The target was a glyoxalase/fosfomycin resistance/dioxygenase domain-containing protein from Janthinobacterium: MESRKETPILDSINIGIYCLNFDEAKNFYIENLGFYITMDSTIQCDSGTSRRLTMAHESNKNFSIEFIHPSSIEQAHHVGSKGGTINLFTLPTKNIDILKERLGKTAFFVNYVEAPYASFLSVEDPMGNNICLYEPC

The starting design was a helical minibinder of 93 residues: SEEELAAELFRVLIEVAVEMAQLERRAGRLPEKNVELQKRKKRFDRFMREFEERVERGEDLREILREGLRQARRFLAEFKALLKEVRAERAEQ

Predicted starting complex, target first:
Amino acid sequence: MESRKETPILDSINIGIYCLNFDEAKNFYIENLGFYITMDSTIQCDSGTSRRLTMAHESNKNFSIEFIHPSSIEQAHHVGSKGGTINLFTLPTKNIDILKERLGKTAFFVNYVEAPYASFLSVEDPMGNNICLYEPC
Amino acid sequence: SEEELAAELFRVLIEVAVEMAQLERRAGRLPEKNVELQKRKKRFDRFMREFEERVERGEDLREILREGLRQARRFLAEFKALLKEVRAERAEQ
Repeated sequence: MESRKETPILDSINIGIYCLNFDEAKNFYIENLGFYITMDSTIQCDSGTSRRLTMAHESNKNFSIEFIHPSSIEQAHHVGSKGGTINLFTLPTKNIDILKERLGKTAFFVNYVEAPYASFLSVEDPMGNNICLYEPC
Repeated sequence: SEEELAAELFRVLIEVAVEMAQLERRAGRLPEKNVELQKRKKRFDRFMREFEERVERGEDLREILREGLRQARRFLAEFKALLKEVRAERAEQ
């Protein structure tokens, strides 16, 4: 076998989401979307404290999100617009009626659509990122 | 200290920027709220220009930072209150 590098095997994917209120975001993702905490710690540094908060979902343990506090005015403008005008997450569920009842009268609700192949519930997380929940027929 | 005041002011200004961005994305569909947003943004922009001018004139930096922090917190509260109103109207629809 010639000595060449194989493509690295990725163990997990972690994406960053800008957030000001970590507790608000954490509670939303836990209570409504079934995420769980993989790390929540505070680090002291010369300039003060820094919080690290990461979460994953039981349906795909190789995927996690990290909540990141903006550190500049330019970064602050991106809070809530991670996916721009498209969905940050599109998440399948077997219980869309329960999610619709739970979220449908909250400020998080955006839209609900029934199509021949699936039902779609569109919401925003507390920061304003677009999330689509769907149940295939 | 001046360093502590400057750091706290910066943190509050980041929060103001987030609230303004959130409002920009949501208030466009609510004409009366958008008018109020633009009014508050204009006052905030004037505050920032005056703050920068005082720094350039070499006024007492500690006092500039104290007054700046007080004003920034006032703006933050105003933007948060407006966002709460915008979210409440969206929930009624």

The site combined a helical stretch of the target, bearing Ile73, Ala76 and His77, with neighbouring loops and the acidic strand residue Glu124. The binder's first helix laid nonpolar side chains against that stretch and against target Leu20 and Pro70 to Ser72. Farther along, binder Gln22 and Arg25 hydrogen-bonded to loop backbone, while binder Arg26 and, from the third helix, Arg90 paired with Glu124.

All structures here were predicted, and every verdict on binding was computed from their interfaces rather than measured. Each candidate was made from the best design so far, called the template, and compared with it.

## Candidate 1: A91Y

Scoring of A91Y against the target placed it about level with the template in predicted binding. Binder Ala91, on the third helix, only grazed target Thr106 and Ala107, and tyrosine did no more despite its size. The ring apparently found no surface against which to bury itself, and alanine was retained.

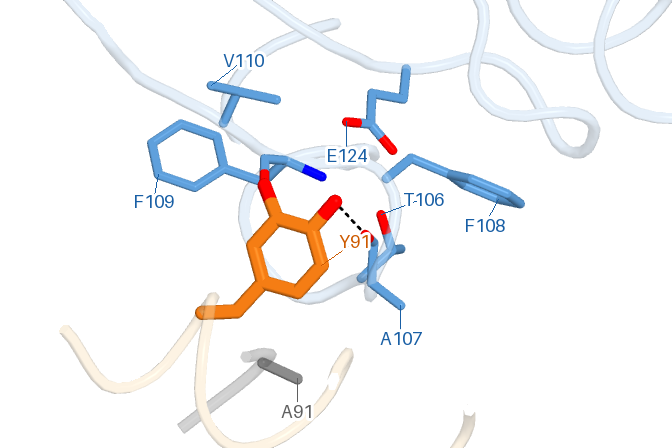
A91Y is shown near target Thr106 and Ala107, with the old side chain in gray, the new one in orange and target residues in blue. Here and below, any dashes link polar atoms that lie close in one sampled model; the text counts only contacts that most of the models share.

## Candidate 2: A17V+E19Y

Under A17V+E19Y, the modelled interface became stronger. On the binder's first helix, Ala17 had touched only target Ile73, whereas valine also reached Ala76 and His77. Binder Glu19 had lacked a steady partner, and tyrosine in its place rested on target Leu20.

Both mutations added packing, which plausibly outweighed the loss of a hydrogen bond from binder Gln22 to the backbone of target Val79. Neither was tested alone, so the credit could not be divided. Both entered the template.

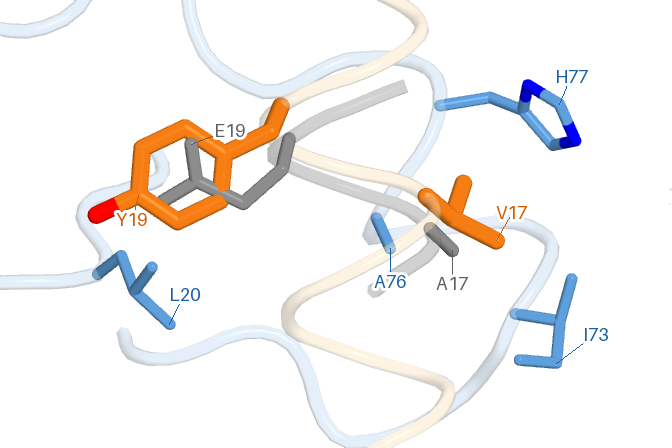
A17V+E19Y is shown with target Leu20, Ile73, Ala76 and His77.

## Candidate 3: I14Y

With I14Y, predicted binding deteriorated relative to the template. Binder Ile14, on the first helix, had lain against target Ser71 and Ser72. Tyrosine kept Ser72, left Ser71 and reached Leu20, His69 and Ile73, while binder Val18 lost its contact with target Ala76. The ring may have won its wider reach by disturbing the seating of the helix one turn away. Ile14 was kept.

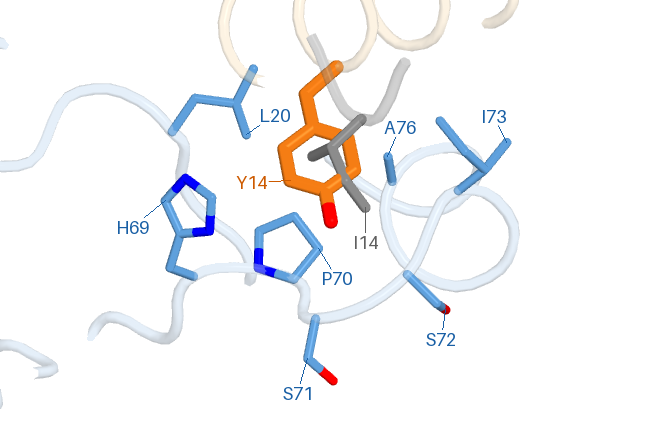
I14Y appears among target Leu20, His69, Ser71, Ser72 and Ile73.

## Candidate 4: R29N

In the case of R29N, computed binding was essentially unaffected. Binder Arg29, late in the first helix, merely brushed target Val110, and the shorter asparagine made no lasting contact. In this template there seemed to be little to lose at that position, and the mutation was not carried forward.

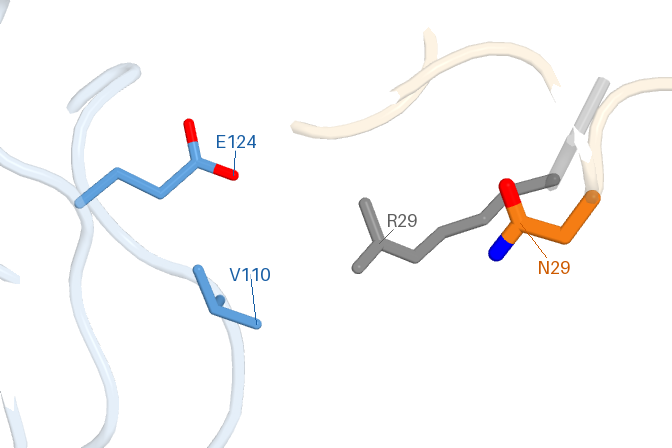
R29N is drawn with target Val110 and Glu124.

## Candidate 5: R87L

The prediction for R87L placed it above the template. Binder Arg87, on the third helix, had hydrogen-bonded to the backbone of target Pro126 in the starting model but by now only skimmed that residue. Leucine settled against target Ala107 instead. A compact hydrocarbon probably suited this methyl group better than a long, charged side chain suited its loose association with the proline. Leu87 joined the template.

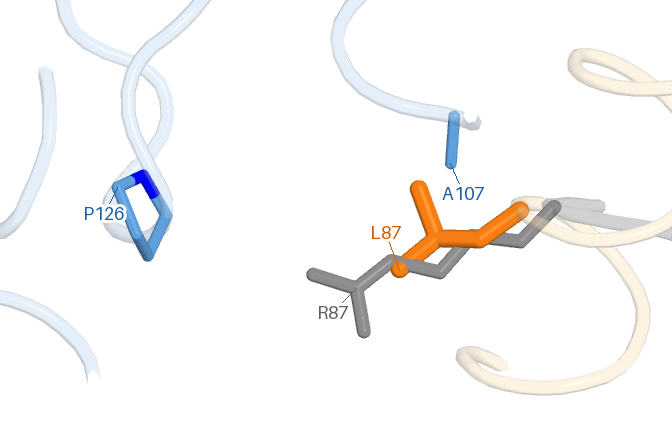
R87L is shown beside target Ala107 and Pro126.

## Candidate 6: R25T

Under R25T, the predicted interface became much weaker. From the first helix, binder Arg25 had hydrogen-bonded to the backbone of target His77 and Val79 and leaned on Ser81. Threonine held no steady contact. Arginine carries several hydrogen-bond donors at the end of a long chain, an arrangement well suited to backbone carbonyls, and threonine was presumably too short to cross the gap. Arg25 stayed.

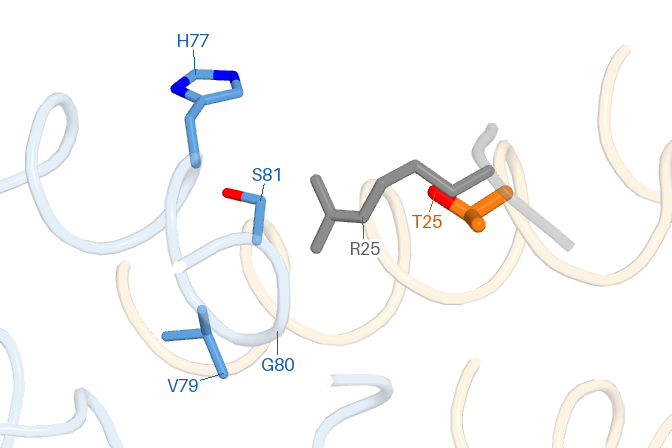
R25T appears with target His77, Val79, Gly80 and Ser81.

## Candidate 7: R26W

With R26W, modelled binding fell below that of the template. Binder Arg26, on the first helix, had formed a salt bridge with target Glu124; tryptophan lay against Ala107, Phe108 and Pro126 instead. Binder Arg25 traded its hydrogen bond to target Val79 for one to Gly80 and met Gly128, and binder Arg90 reached target Ala107.

However, binder Phe10 left target Ser71, and binder Gln22 lost its bond to the backbone of target Met127. Such scattered changes suggested that the binder shifted to accommodate the bulky indole. The mutation was set aside.

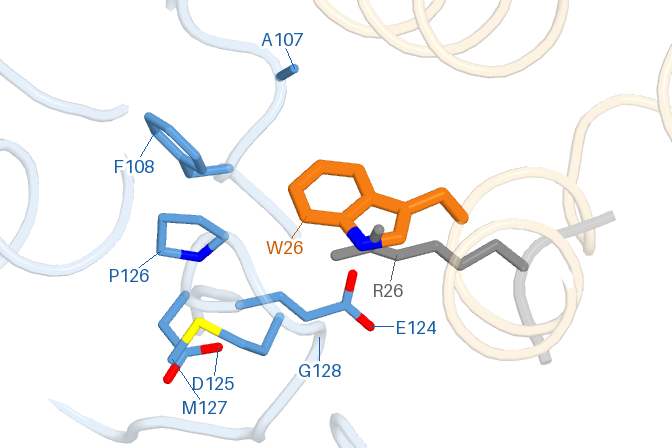
R26W is shown with target Ala107, Phe108, Glu124 and Pro126.

## Candidate 8: F10V

As for F10V, predicted binding was little changed. Binder Phe10, early in the first helix, had rested on target Ser71, and valine made no steady contact there. An aromatic ring against a small polar residue at the rim of a site probably contributed little. The template kept Phe10.

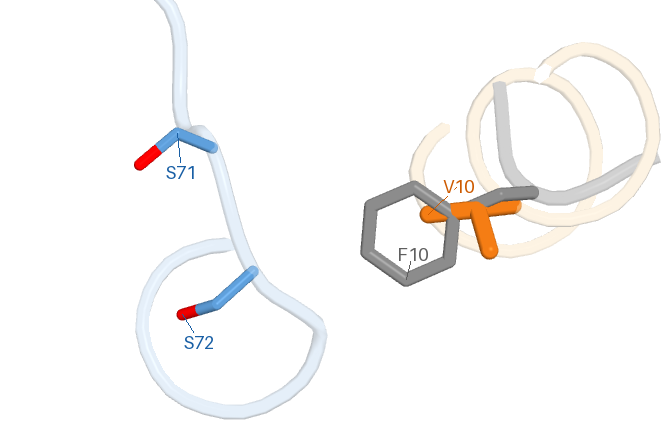
F10V is drawn near target Ser71 and Ser72.

## Candidate 9: F10T+R90F

Scoring of F10T+R90F put its predicted binding below the template's. Binder Thr10 lost the contact with target Ser71. On the third helix, binder Phe90 lay against target Ala107 but gave up arginine's salt bridge with Glu124. Binder Ile14 also gained a contact with target Ile73.

Since valine had been tolerated at position 10, the missing salt bridge was the likelier cause, although neither mutation was isolated. Neither was retained.

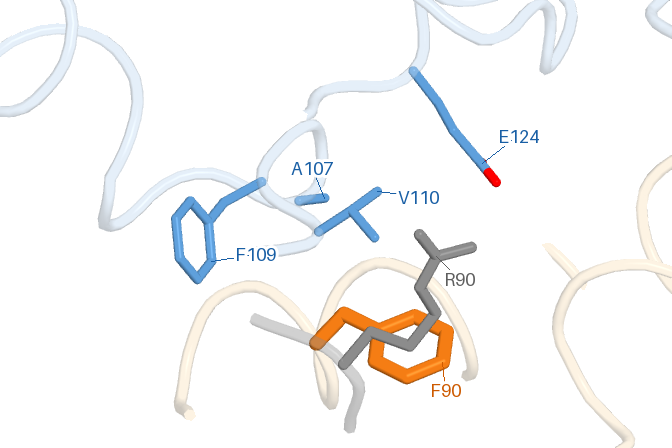
The R90F mutation is shown with target Ala107, Phe109, Val110 and Glu124.

## Candidate 10: R25Y

Under R25Y, the computed interface became far weaker. The binder could not be placed reliably on the target, so no contacts could be assigned to the tyrosine. A rigid ring with one hydroxyl was unlikely to reproduce the bonds from binder Arg25 to the backbone of target His77 and Val79. Together with the threonine result, this suggested a need for both reach and multiple donors. Arginine remained.

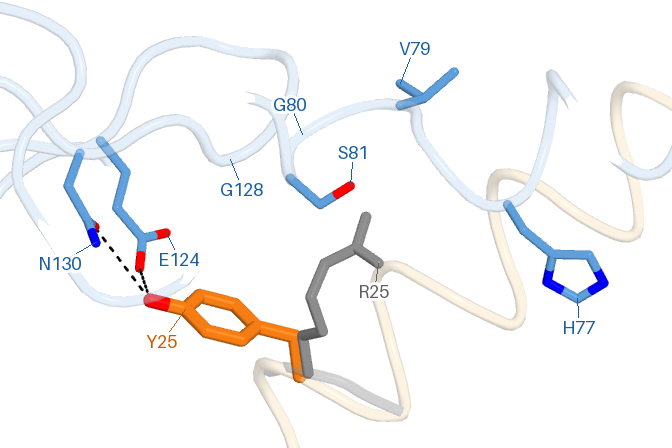
R25Y appears with target His77, Val79, Gly80, Gly128 and Asn130.

## Candidate 11: Q22Y

With Q22Y, expected binding declined from that of the template. In this comparison, binder Gln22 on the first helix hydrogen-bonded to the backbone of target Met127 and Val79, the latter bond coming and going between models. Tyrosine preserved the packing against Met127 but neither bond. The flexible amide seemed the better partner for loop backbone, and Gln22 was kept.

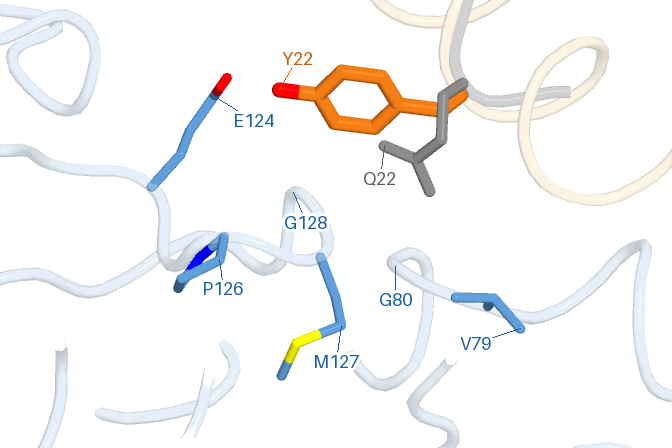
Q22Y is shown with target Val79, Pro126 and Met127.

## Candidate 12: V17L

In the case of V17L, predicted binding suffered badly. Binder Val17 had fitted against Ile73, Ala76 and His77 on the target helix. Leucine touched only Ile73, and binder Ile14 lost its contact with target Ser71. Although just one carbon larger, leucine branches farther from the backbone and may have propped the two helices apart. Valine was retained.

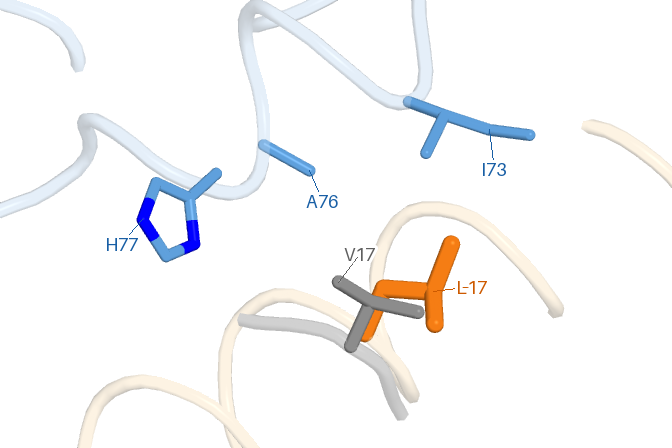
V17L is drawn against target Ile73, Ala76 and His77.

## Candidate 13: V18I

The prediction for V18I placed it far below the template. Binder Val18, in the middle of the first helix, had contacted target Leu20, Ala76 and Val79. Isoleucine kept these and added Pro70, while binder Phe10 left target Ser71. The contacts alone did not explain so large a fall, though crowding by the extra carbon was one possibility. The template was unchanged.

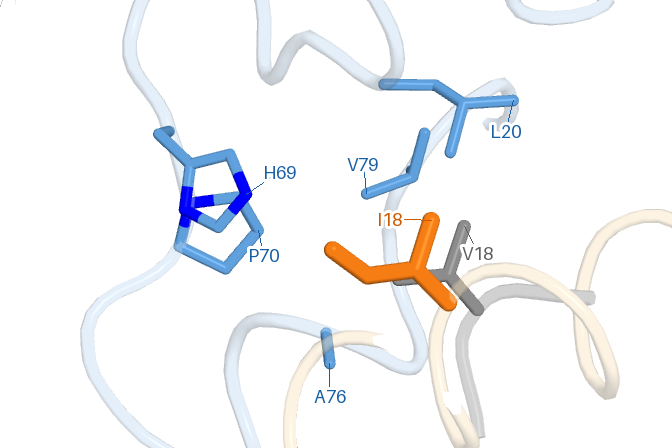
V18I appears among target Leu20, Pro70, Ala76 and Val79.

## Candidate 14: V18G

Under V18G, the modelled interface became stronger. Glycine made only glancing contact with target Leu20, Ala76 and Val79, but its neighbours rearranged. Binder Glu15 moved from target Leu20 to pack against and hydrogen-bond with His69. Binder Gln22 gained packing on target Val79 while losing its bond to Met127, and binder Phe10 left target Ser71.

Glycine usually costs a helix some stability. Here, removing the side chain may have let the helix sit more comfortably on the target, a reading consistent with the isoleucine result. Gly18 entered the template.

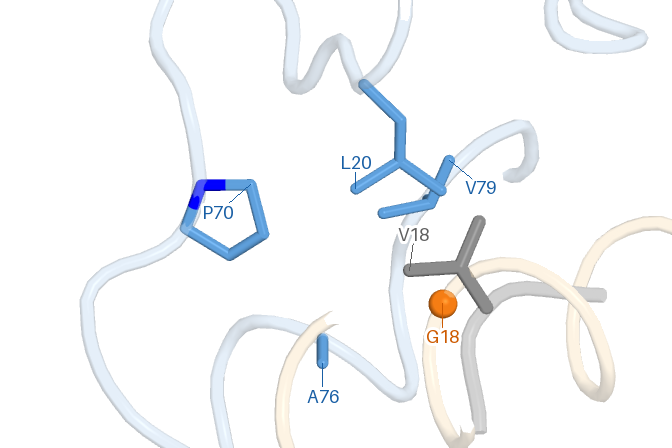
V18G is shown with target Leu20, Pro70, Ala76 and Val79.

## Candidate 15: R26F

With R26F, predicted binding improved over the template. Binder Arg26 had paired with target Glu124 and bonded to the backbone of Asp125 and Pro126. Phenylalanine replaced these polar links with packing across target Phe108, Glu124, Pro126, Met127 and Gly128. Binder Gln22 left target Val79 and bonded to the backbone of Pro126, binder Arg25 shifted its packing from target Ser81 to Gly128, and binder Ile14 gained target Ile73.

A phenyl ring may have fitted where the larger indole had not. Tryptophan had been tested before Gly18 was present, however, so ring size was not the only difference. Phe26 was carried forward.

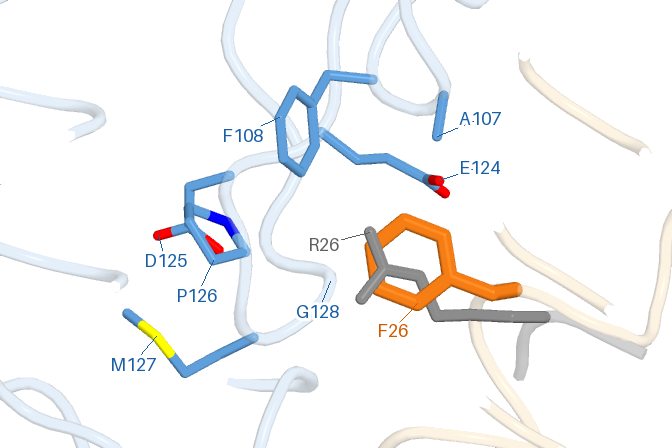
R26F is drawn with target Phe108, Glu124, Pro126, Met127 and Gly128.

## Candidate 16: G18N

As for G18N, computed binding suffered severely. Binder Gly18 had lain lightly against target Leu20, Ala76 and Val79, and with asparagine no trustworthy arrangement of the complex emerged. The amide probably brought both bulk and unsatisfied polar groups into a tight, nonpolar spot. Glycine stayed.

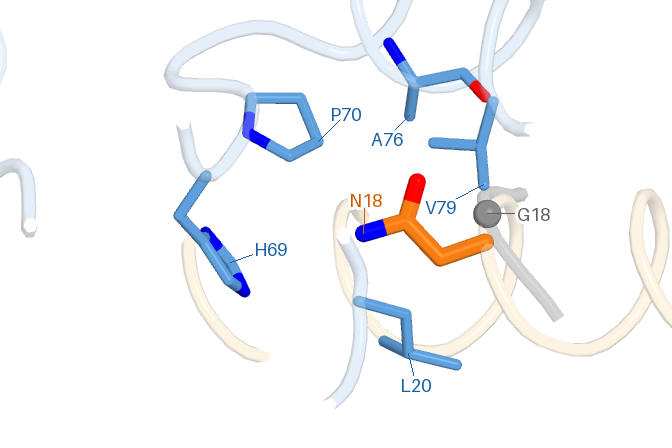
G18N appears near target Leu20, His69, Ala76 and Val79.

## The resulting design

The best design was candidate 15, which carried A17V+V18G+E19Y+R26F+R87L and ranked far above the start in predicted binding, with a confidently modelled interface. Its sequence was: SEEELAAELFRVLIEVVGYMAQLERFAGRLPEKNVELQKRKKRFDRFMREFEERVERGEDLREILREGLRQARRFLAEFKALLKEVLAERAEQ

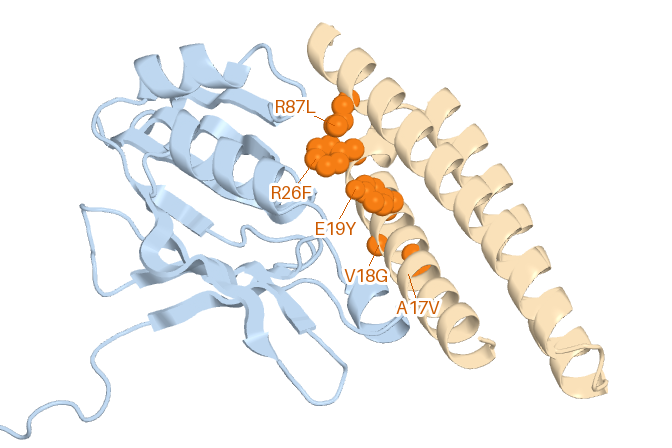
The whole final complex is shown with the target in pale blue, the binder in pale orange and the side chains that differ from the start as orange spheres.

The predictions favored a first helix whose side chains were closely matched to the target in size. Binder Ile14 lay along target Pro70 to Ile73, Val17 fitted the target helix, and Tyr19, introduced together with Val17, covered target Leu20. Binder position 18 did best with no side chain, and position 26 with phenylalanine against target Phe108 and the Pro126 loop. On the third helix, binder Leu87 supplied a nonpolar partner for target Ala107.

The favored polar residues were long and flexible. In the final model, binder Arg25 hydrogen-bonded to target Asn130 and the backbone of Gly80 and Gly128, and binder Gln22 to the backbone of target Pro126. Binder Arg90 bonded to the backbone of target Ala107 and Phe109 and shared Glu124 with binder Arg29, although its own importance was only inferred from a double mutation.

Single mutations at binder positions 10, 29 and 91 made little difference when tried. The predictions disfavored tyrosine at 14, 22 or 25, threonine at 25, leucine at 17, added bulk at 18 and, in the template tested, tryptophan at 26. Above all, they favored keeping the hydrogen-bond donors that reached the target's loops and leaving room for the middle of the first helix to settle.